Designing a nanobody against a bacterial polysaccharide pyruvyl transferase domain-containing protein

A histidine projects from a helix of the target, a bacterial polysaccharide pyruvyl transferase domain-containing protein, with polar and acidic neighbors around it and a strand alongside. This is the site the nanobody is modelled to occupy. All structures and outcomes here are computed, and none has been confirmed by experiment.

Target sequence: MAGSRPPANPPPAMDPNGKTAVLVVNGFNGLGLHTLFNVVRLFGEQFRNYVFVQVGVIDAGNFKGQAEVEALHNKIDHENQRYVDYMRGEGFYAQSITSTGIDVISEVENIGKDIIKRFPGVVFFGGQVVFEKETFFTKWLHNYTVFALQRRLYNHGIPFLVMPIRV

Starting nanobody: QVQLVESGGGLVQAEGSLRLSCLVSGDVPSTAILGWYRQAPGKQREFVARITGDGSIKYADSVRGRFTISKDNSKKTLYLQMGSLQPEDTAVYYCRLIGRISYWGQGTQVTVSS

Folding the sequences together gives this model.
């Protein structure tokens, strides 16, 4: 993708008649962009609203205070804004949610419960990175974690589609 | 859930003063970081000031000495006292709370005429 586009001015408004794609991302990188482009390619204009969710992981054993939490939130908000700016430049409603926590699955679940009250036709998307060095056991554990998130979102009526991405 | 409502914006002449308020509602942890950001037309949102749960304060260089951030925990209100305002301070001002989730207010317009 060529460099970031300037944001629309004014930004596109939420389309209450369109569906909402919620992308769970981890940084602004080629993997996150590949996930986004696949969603757009496969579903086209069915999604008119995009929400980017990123959870920064706090290591409870190494927590270093409010300044470290602030820095993490700022970093993640900046990364999320790059996705938001791109989709606004393409003519879609876009926003982001920045969160930190110890348990990514619980944070995403809580965010999902709020999002379904605020946006029409919500579908969650997450990328699954397949590492070259993964063993069968490690791959099984990785898939279980994604399956657990999918189950927890399903219990709230939220579809979650996993987009596999080879690294 | 946390909600943030800014107020106190308006039109003011250069060298004037305004006081912005941000009413914070919902479950707010004592460790939450509260701050002000602003976005001028055609520019990206920029940091103005923030105060941590333990009272540590930071300002952007462009506002140091002119703006004062404060909070009143009993009123759940964050303040920004803006003095010596210049046309370059014209922007939408946003209140932000950093807890587990980062929350933003809807913003209040500040316009400084020359």
């Amino acid at each position: 993708m060529a460099g970031s586009r300037p944001p629309a001015n004014p930004p596109p408004a939420m389309d209450p008649n369109g569906k909402t794609a919620v992308l769970v991302v981890n940084g602004f990188n080629g993997l996150g962009l590949h996930t986004l482009f696949n969603v757009v390619r496969l579903f086209g204009e069915q999604f008119r609203n995009y929400v980017f969710v990123q959870v920064g992981v706090i290591d409870a054993g190494n927590f270093k205070g409010q300044a470290e939490v602030e820095a993490l939130h700022n970093k993640i908000d900046h990364e999320n804004q790059r996705y938001v700016d791109y989709m606004r430049g393409e003519g879609f409603y876009a926003q982001s949610i920045t969160s930190t926590g110890i348990d990514v699955i619980s944070e995403v679940e809580n965010i999902g419960k709020d999002i379904i009250k605020r946006f029409p036709g919500v579908v969650f998307f997450g990328g699954q990175v397949v590492f070259e060095k993964e063993t069968f056991f490690t791959k099984w554990l990785h898939n279980y974690t994604v399956f657990a998130l999918q189950r927890r979102l399903y219990n709230h009526g939220i579809p979650f589609l996993v987009m596999p991405i080879r690294v | 859930q946390v909600q943030l409502v800014e107020s106190g914006g308006g039109l003011v002449q250069a060298e004037g003063s305004l006081r912005l308020s941000c009413l914070v509602s919902g479950d707010v942890p004592s460790t939450a970081i509260l701050g002000w950001y602003r976005q001028a037309p055609g520019k990206q949102r920029e940091f103005v000031a923030r105060i941590t749960g333990d009272g540590s304060i930071k300002y952007a260089d462009s506002v140091r000495g002119r703006f004062t951030i404060s909070k009143d925990n009993s009123k759940k209100t964050l303040y920004l006292q803006m003095g010596s305002l210049q046309p370059e301070d014209t922007a939408v001002y946003y209140c932000r709370l950093i807890g587990r989730i980062s929350y933003w207010g809807q913003g209040t317009q500040v316009t400084v005429s020359s």

Numbering is sequential along each chain, with no antibody scheme. At the start, the nanobody's CDR1 and CDR2 loops meet target Gln66 and Glu70, while CDR3 stretches from target His73 and Asn74 to the strand. Every substitution is in the nanobody, and each mutant is built on and compared with the incumbent, the best design so far.

What happens with Ala32→Thr, Gly99→Ala and Arg100→Ile? Ala32 in CDR1 has no stable contact. In CDR3, the Gly99 backbone hydrogen-bonds to target His73, while Arg100 bonds through its backbone to target Ser99 and Thr100 and forms a salt bridge with target Glu107.

Result: Predicted affinity falls sharply, and no reliable pose emerges. The adjacent CDR3 changes may distort a loop that binds through its backbone.

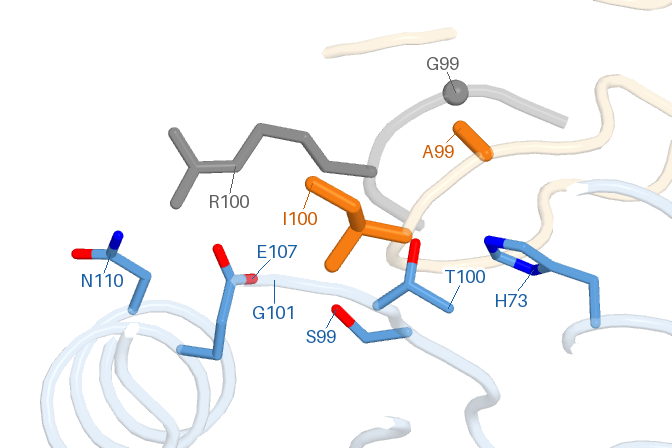
Arg100→Ile and Gly99→Ala overlaid on the incumbent's pose, with old side chains gray, new ones orange, and target residues including His73 and Glu107 blue. In every panel, a dashed line is a polar contact in that particular model; the text follows the consensus of the predictions, so the two can differ.

How do Thr31→Ile, Gly99→Ser and Ser102→Glu fare? The Thr31 backbone in CDR1 bonds to target Gln66, and Gly99 to target His73. Ser102 in CDR3 rests against target Thr98, pairing backbone to backbone.

Result: The mutant is computed to be strongly unfavorable, with no dependable placement. Glutamate may suit this acidic site poorly, or position 99 may need glycine's flexibility.

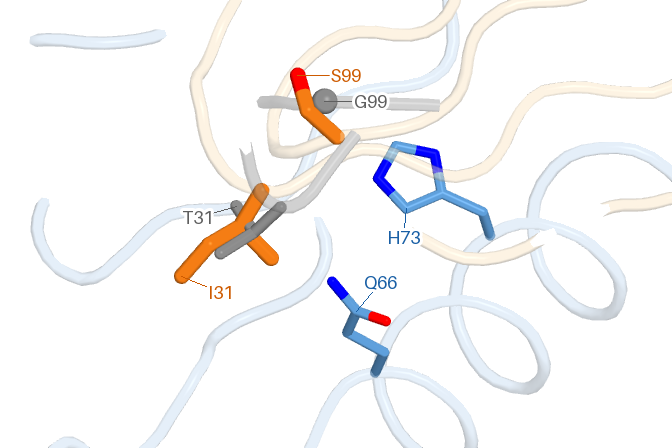
Thr31→Ile and Gly99→Ser on the incumbent's pose, near target Gln66 and His73.

What about Ser30→Tyr, Asp54→Pro and Arg100→Ile? Ser30 in CDR1 makes no lasting contact, Asp54 in CDR2 grazes target Gln66, and Arg100 holds the target's strand and Glu107.

Result: Predicted affinity falls steeply, leaving the new contacts uncertain. Proline could strain CDR2, and isoleucine puts a nonpolar group in polar surroundings.

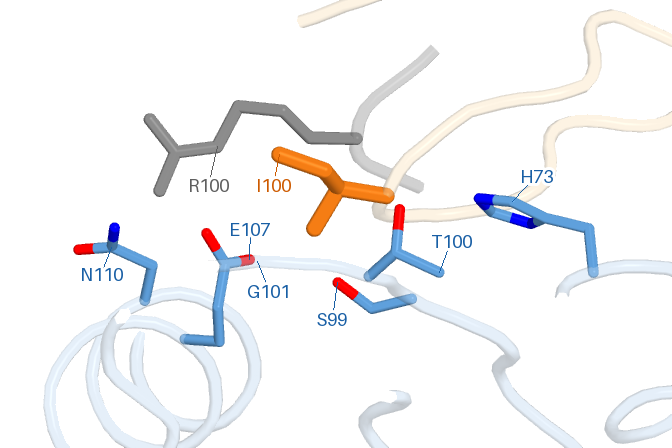
Arg100→Ile on the incumbent's pose, beside target Ser99, Thr100 and Glu107.

What follows from Ile33→Val, Gly99→Asp and Ser102→Gln? Ile33 in CDR1 lies against target Gln66 and Glu70, while Gly99 and Ser102 bond to target His73 and Thr98, respectively.

Result: This combination is computed to be highly unfavorable, and its pose is unresolved. Valine offers less packing surface, and aspartate brings negative charge toward an acidic helix. Either could contribute.

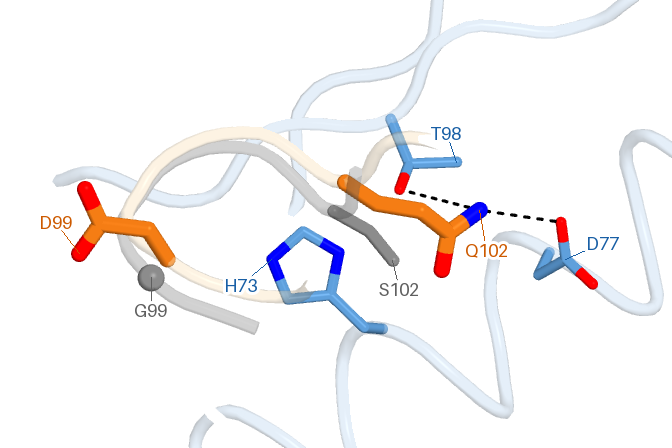
Ser102→Gln and Gly99→Asp with target His73, Asp77 and Thr98.

How does Arg50→Tyr work with Gly99→Ser? Arg50 in CDR2 leans on target Glu70 in a salt bridge, and the Gly99 backbone bonds to target His73.

Result: Predicted affinity falls a long way, with no trustworthy pose. Every mutant replacing Gly99 has done badly, which suggests a turn that needs glycine, although that change never comes alone.

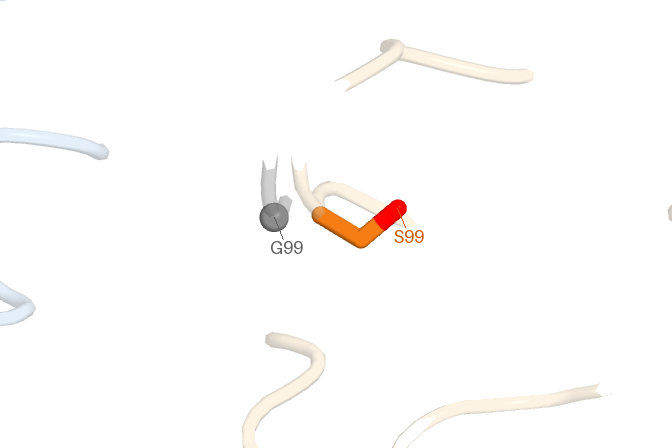
Gly99→Ser, with no target residue near enough to draw.

What do the conservative substitutions Thr31→Ser, Ile98→Leu and Arg100→Lys do? Thr31 bonds to target Gln66, Ile98 in CDR3 nestles against target Glu70 and His73, and Arg100 pairs with target Glu107.

Result: Together they are computed to be very unfavorable, and no clear docking remains. Lysine keeps the charge and leucine the hydrophobicity, so side-chain shape may matter.

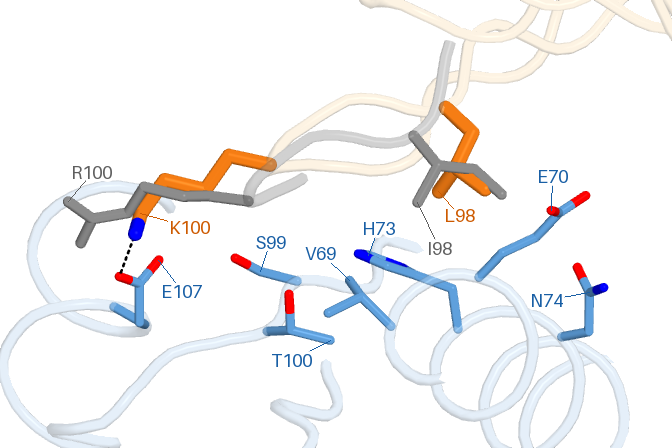
Arg100→Lys and Ile98→Leu with target Glu70, His73 and Glu107.

What is the effect of Gly53→Thr, Arg96→Tyr and Ser102→Leu? The Gly53 backbone in CDR2 bonds to target Gln66, Arg96 in CDR3 to target Asn74, and Ser102 to target Thr98.

Result: Predicted affinity falls heavily, and the nanobody cannot be placed with confidence. Branched and aromatic groups might crowd these hydrogen bonds.

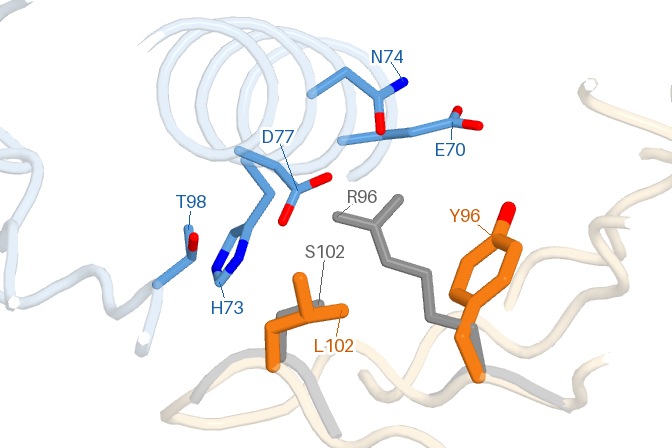
Ser102→Leu and Arg96→Tyr on the incumbent's pose, near target His73, Asn74 and Thr98.

What if Arg96→Tyr comes with Arg100→Gln? These arginines reach target Asn74 and Glu107, respectively.

Result: The pair is computed to be strongly unfavorable and yields no settled pose. A rigid tyrosine may be unable to reproduce the hydrogen bonding of Arg96, though the two effects cannot be separated.

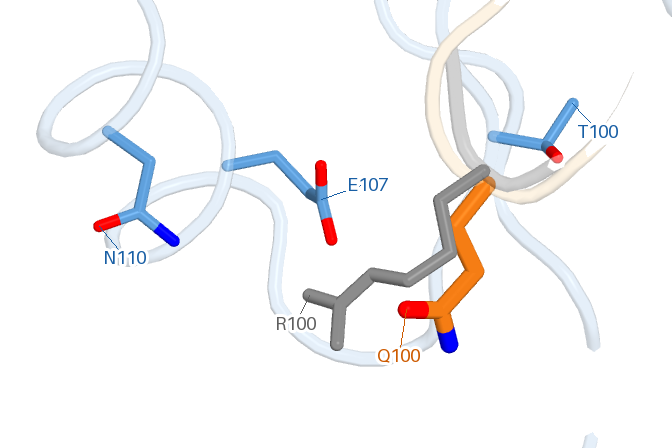
Arg100→Gln on the incumbent's pose, near target Thr100, Glu107 and Asn110.

How do Arg50→Pro and Arg100→Asn fare? Both replace salt-bridging residues, the partners of target Glu70 and Glu107.

Result: Predicted affinity falls far below the incumbent's. There are no reliable contacts to explain why, but proline lacks a backbone amide hydrogen and could disturb the nanobody's strand at the base of CDR2.

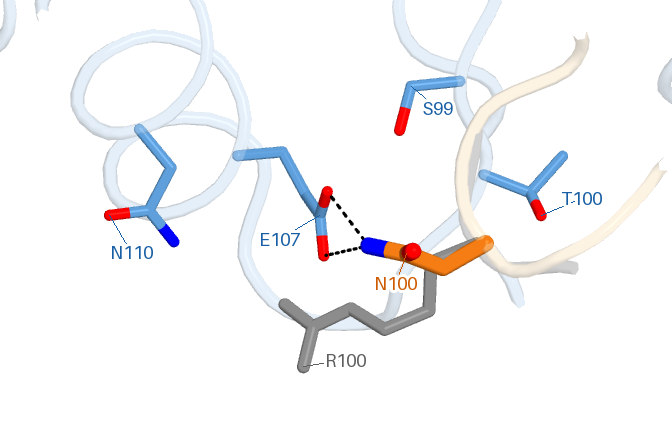
Arg100→Asn with target Ser99, Thr100, Glu107 and Asn110.

What comes of Arg100→Ile with Ser102→Met? Their backbones pair with the target strand, at its Thr100 and Thr98.

Result: The mutant is computed to be unfavorable by a wide margin, its pose uncertain. Two hydrophobic side chains may be a poor match for this hydroxyl-rich strand.

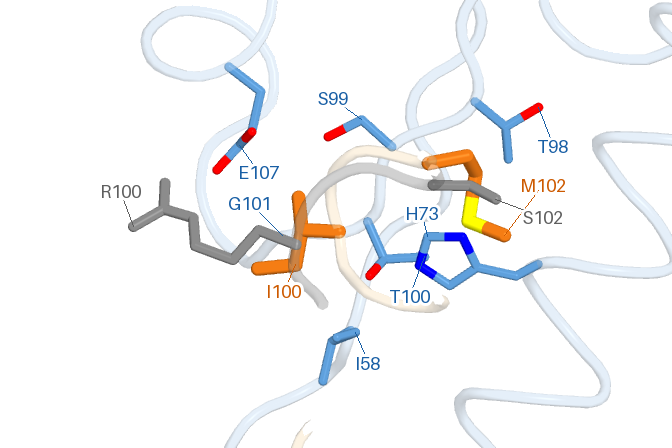
Arg100→Ile and Ser102→Met on the incumbent's pose, along target Thr98, Ser99 and Thr100.

What about Arg50→Asp with Gly53→Ile? Arg50 pairs with target Glu70, and Gly53 bonds to target Gln66.

Result: Predicted affinity falls drastically, without a convincing pose. Aspartate probably repels the target glutamate, and isoleucine may not fit where glycine sits.

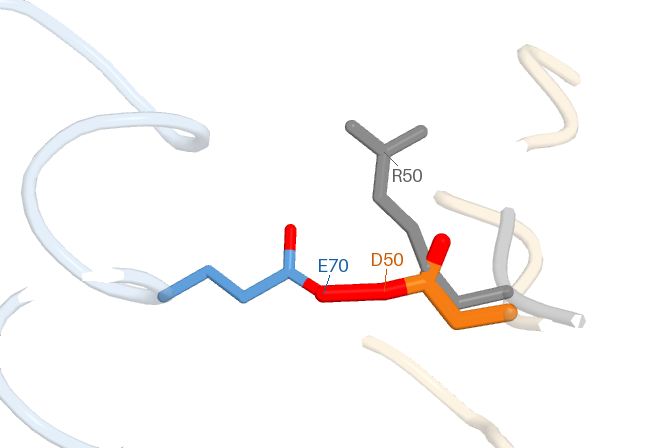
Arg50→Asp with target Glu70.

What happens with Arg50→Ser and Arg100→Gly? The arginines form salt bridges with target Glu70 and Glu107, and the Arg100 backbone also holds the target strand.

Result: Predicted affinity rises, and both substitutions pass into a new incumbent. Ser50 hydrogen-bonds to target Glu70, which gains a salt bridge with nanobody Lys58. Gly100 keeps the strand bonds and takes over from Gly99 in bonding to target His73. Nanobody Tyr37 now touches target Asn74, and nanobody Arg96 reaches the backbone of target His73. Neither replaced arginine is therefore essential in the prediction. Smaller residues may let the loops settle closer, though neither substitution can be credited alone.

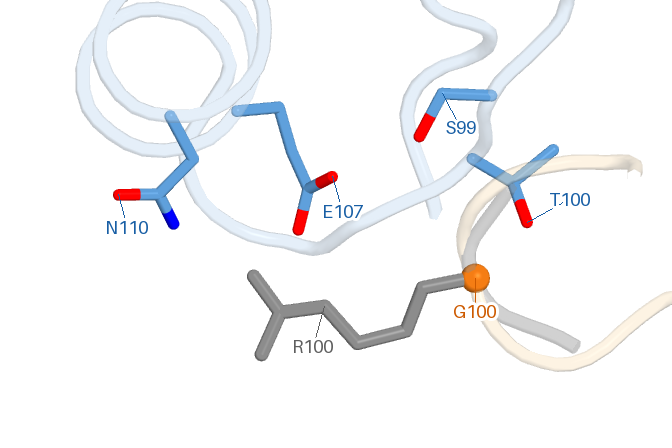
Arg100→Gly with target Ser99, Thr100, Glu107 and Asn110.

How does this incumbent respond to Asp54→Met and Arg96→Asn? Asp54 only brushes target Gln66, whereas Arg96 lies against target His73 and bonds to both its backbone and target Asn74.

Result: The change is computed to be highly unfavorable, with no firm placement. Asparagine is probably too short to span the same contacts, although methionine may contribute.

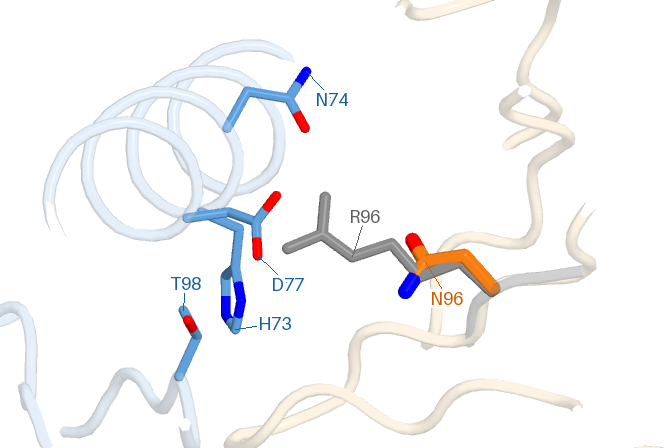
Arg96→Asn on the incumbent's pose, near target His73, Asn74 and Asp77.

What do Ile33→Leu and Ile98→Tyr do? Ile33 now covers target Gln66, Val69 and Glu70, and Ile98 sits against target Glu70 and His73.

Result: Predicted affinity falls sharply, and the pose becomes unreliable. The isoleucines may fit the helix too closely to allow different branching or a large ring.

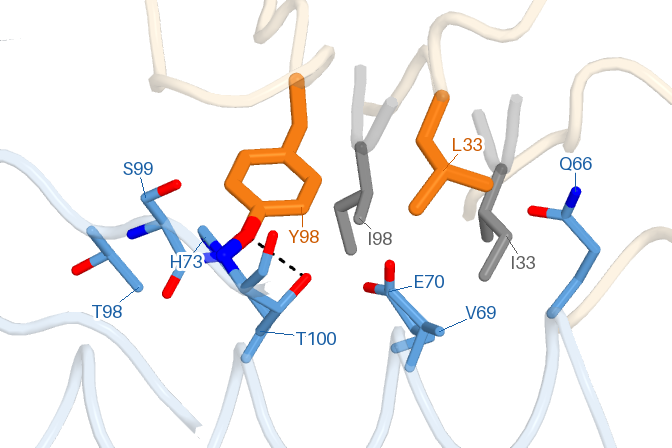
Ile98→Tyr and Ile33→Leu with target Gln66, Val69, Glu70 and His73.

What follows from Gly53→Phe and Ser102→Asn? Both original residues make backbone bonds, to target Gln66 and Thr98 respectively.

Result: This pair is computed to be very unfavorable, and its contacts cannot be read with confidence. A phenyl ring could obstruct the approach of CDR2 to the helix.

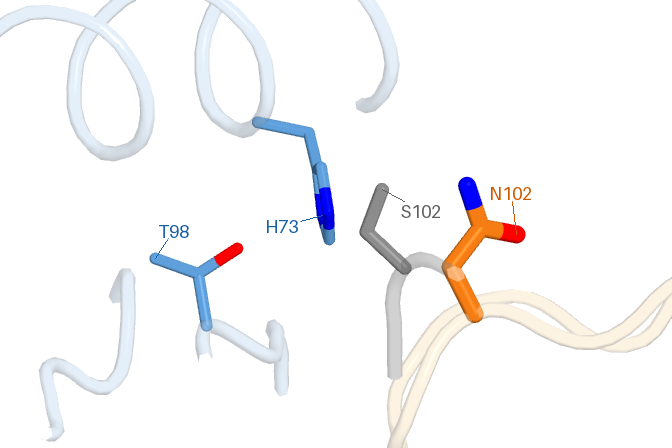
Ser102→Asn with target His73 and Thr98.

How do Thr52→Ser, Gly53→Lys and Arg96→Tyr fare? Thr52 and Gly53 in CDR2 both meet target Gln66, while Arg96 holds target His73 and Asn74.

Result: Predicted affinity falls steeply, with no well-defined pose. This matches the other mutants that replace Gly53 or Arg96, suggesting that the former's small size or the latter's reach matters.

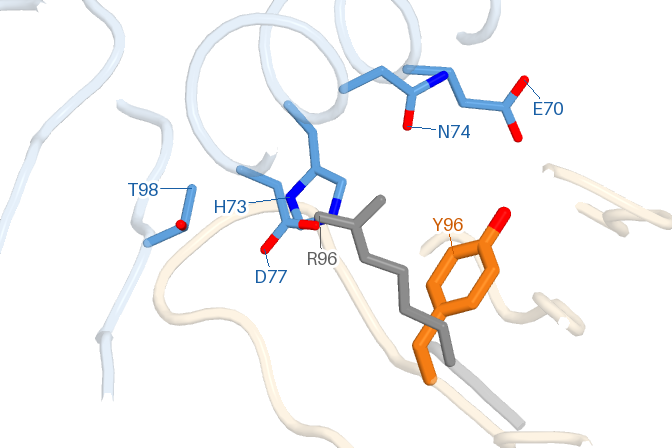
Arg96→Tyr with target Glu70, His73, Asn74 and Asp77.

What is the effect of Thr31→Ala, Thr52→Met and Gly100→Thr? The Thr31 backbone bonds to target Gln66, and Thr52 rests on that same residue. The Gly100 backbone bonds to target His73, Ser99 and Thr100.

Result: The mutant is computed to be favorable and becomes the incumbent. Nanobody Ala31 and Thr100 preserve the backbone bonds, while Met52 extends across target Gln66 and Glu70. Nanobody Ser102 gains a hydrogen bond to target His73 but stops packing against target Thr98, and nanobody Ile101 loses contact with target Ile111. Methionine's longer reach may help, but its share of the gain is not isolated.

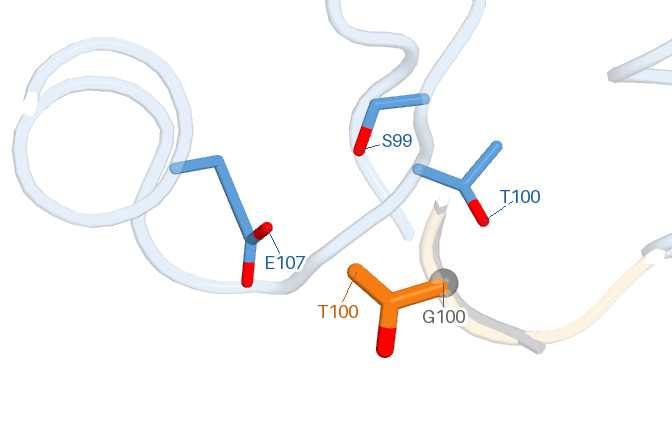
Gly100→Thr with target Ser99, Thr100 and Glu107.

This last mutant is the best design overall, differing from the start by Thr31→Ala, Arg50→Ser, Thr52→Met and Arg100→Thr. Its predicted affinity is far above that of the starting nanobody, although its interface is modelled with only moderate confidence.

Final nanobody: QVQLVESGGGLVQAEGSLRLSCLVSGDVPSAAILGWYRQAPGKQREFVASIMGDGSIKYADSVRGRFTISKDNSKKTLYLQMGSLQPEDTAVYYCRLIGTISYWGQGTQVTVSS

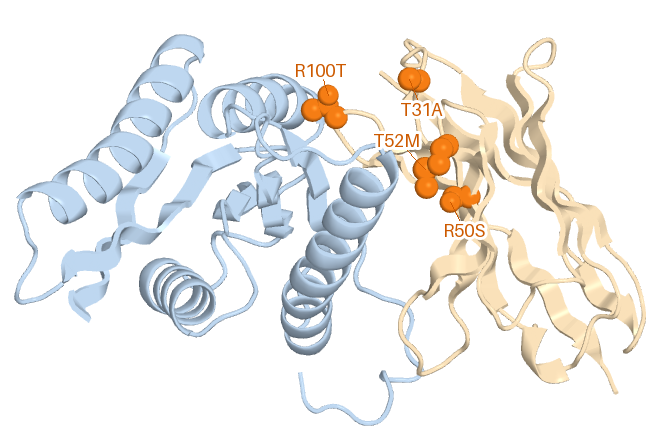
The final complex, with the target pale blue, the nanobody pale orange and side chains that differ from the start as orange spheres.

Along the target helix, the predictions favor close packing edged with polar partners. Nanobody Ile33, Met52 and Ile98 cover the stretch from target Gln66 to His73, and the backbones of nanobody Ala31 and Gly53 hold target Gln66. Target Glu70 takes a small hydroxyl side chain from position 50 and a positive charge from Lys58, while the long Arg96 spans target His73 and Asn74. The nanobody framework joins in, with Tyr37 at target Asn74, and Arg45 and Trp104 at target Asp77.

Along the target strand, they favor backbone pairing by small residues: glycine or threonine at nanobody position 100 and serine at 102. They disfavor mutants that replace Gly53, Gly99 or Arg96, reshape Ile33 or Ile98, enlarge Ser102, or put aspartate, proline or tyrosine at position 50. Because every mutant combines substitutions, these cautions describe patterns and do not establish the effect of any single residue.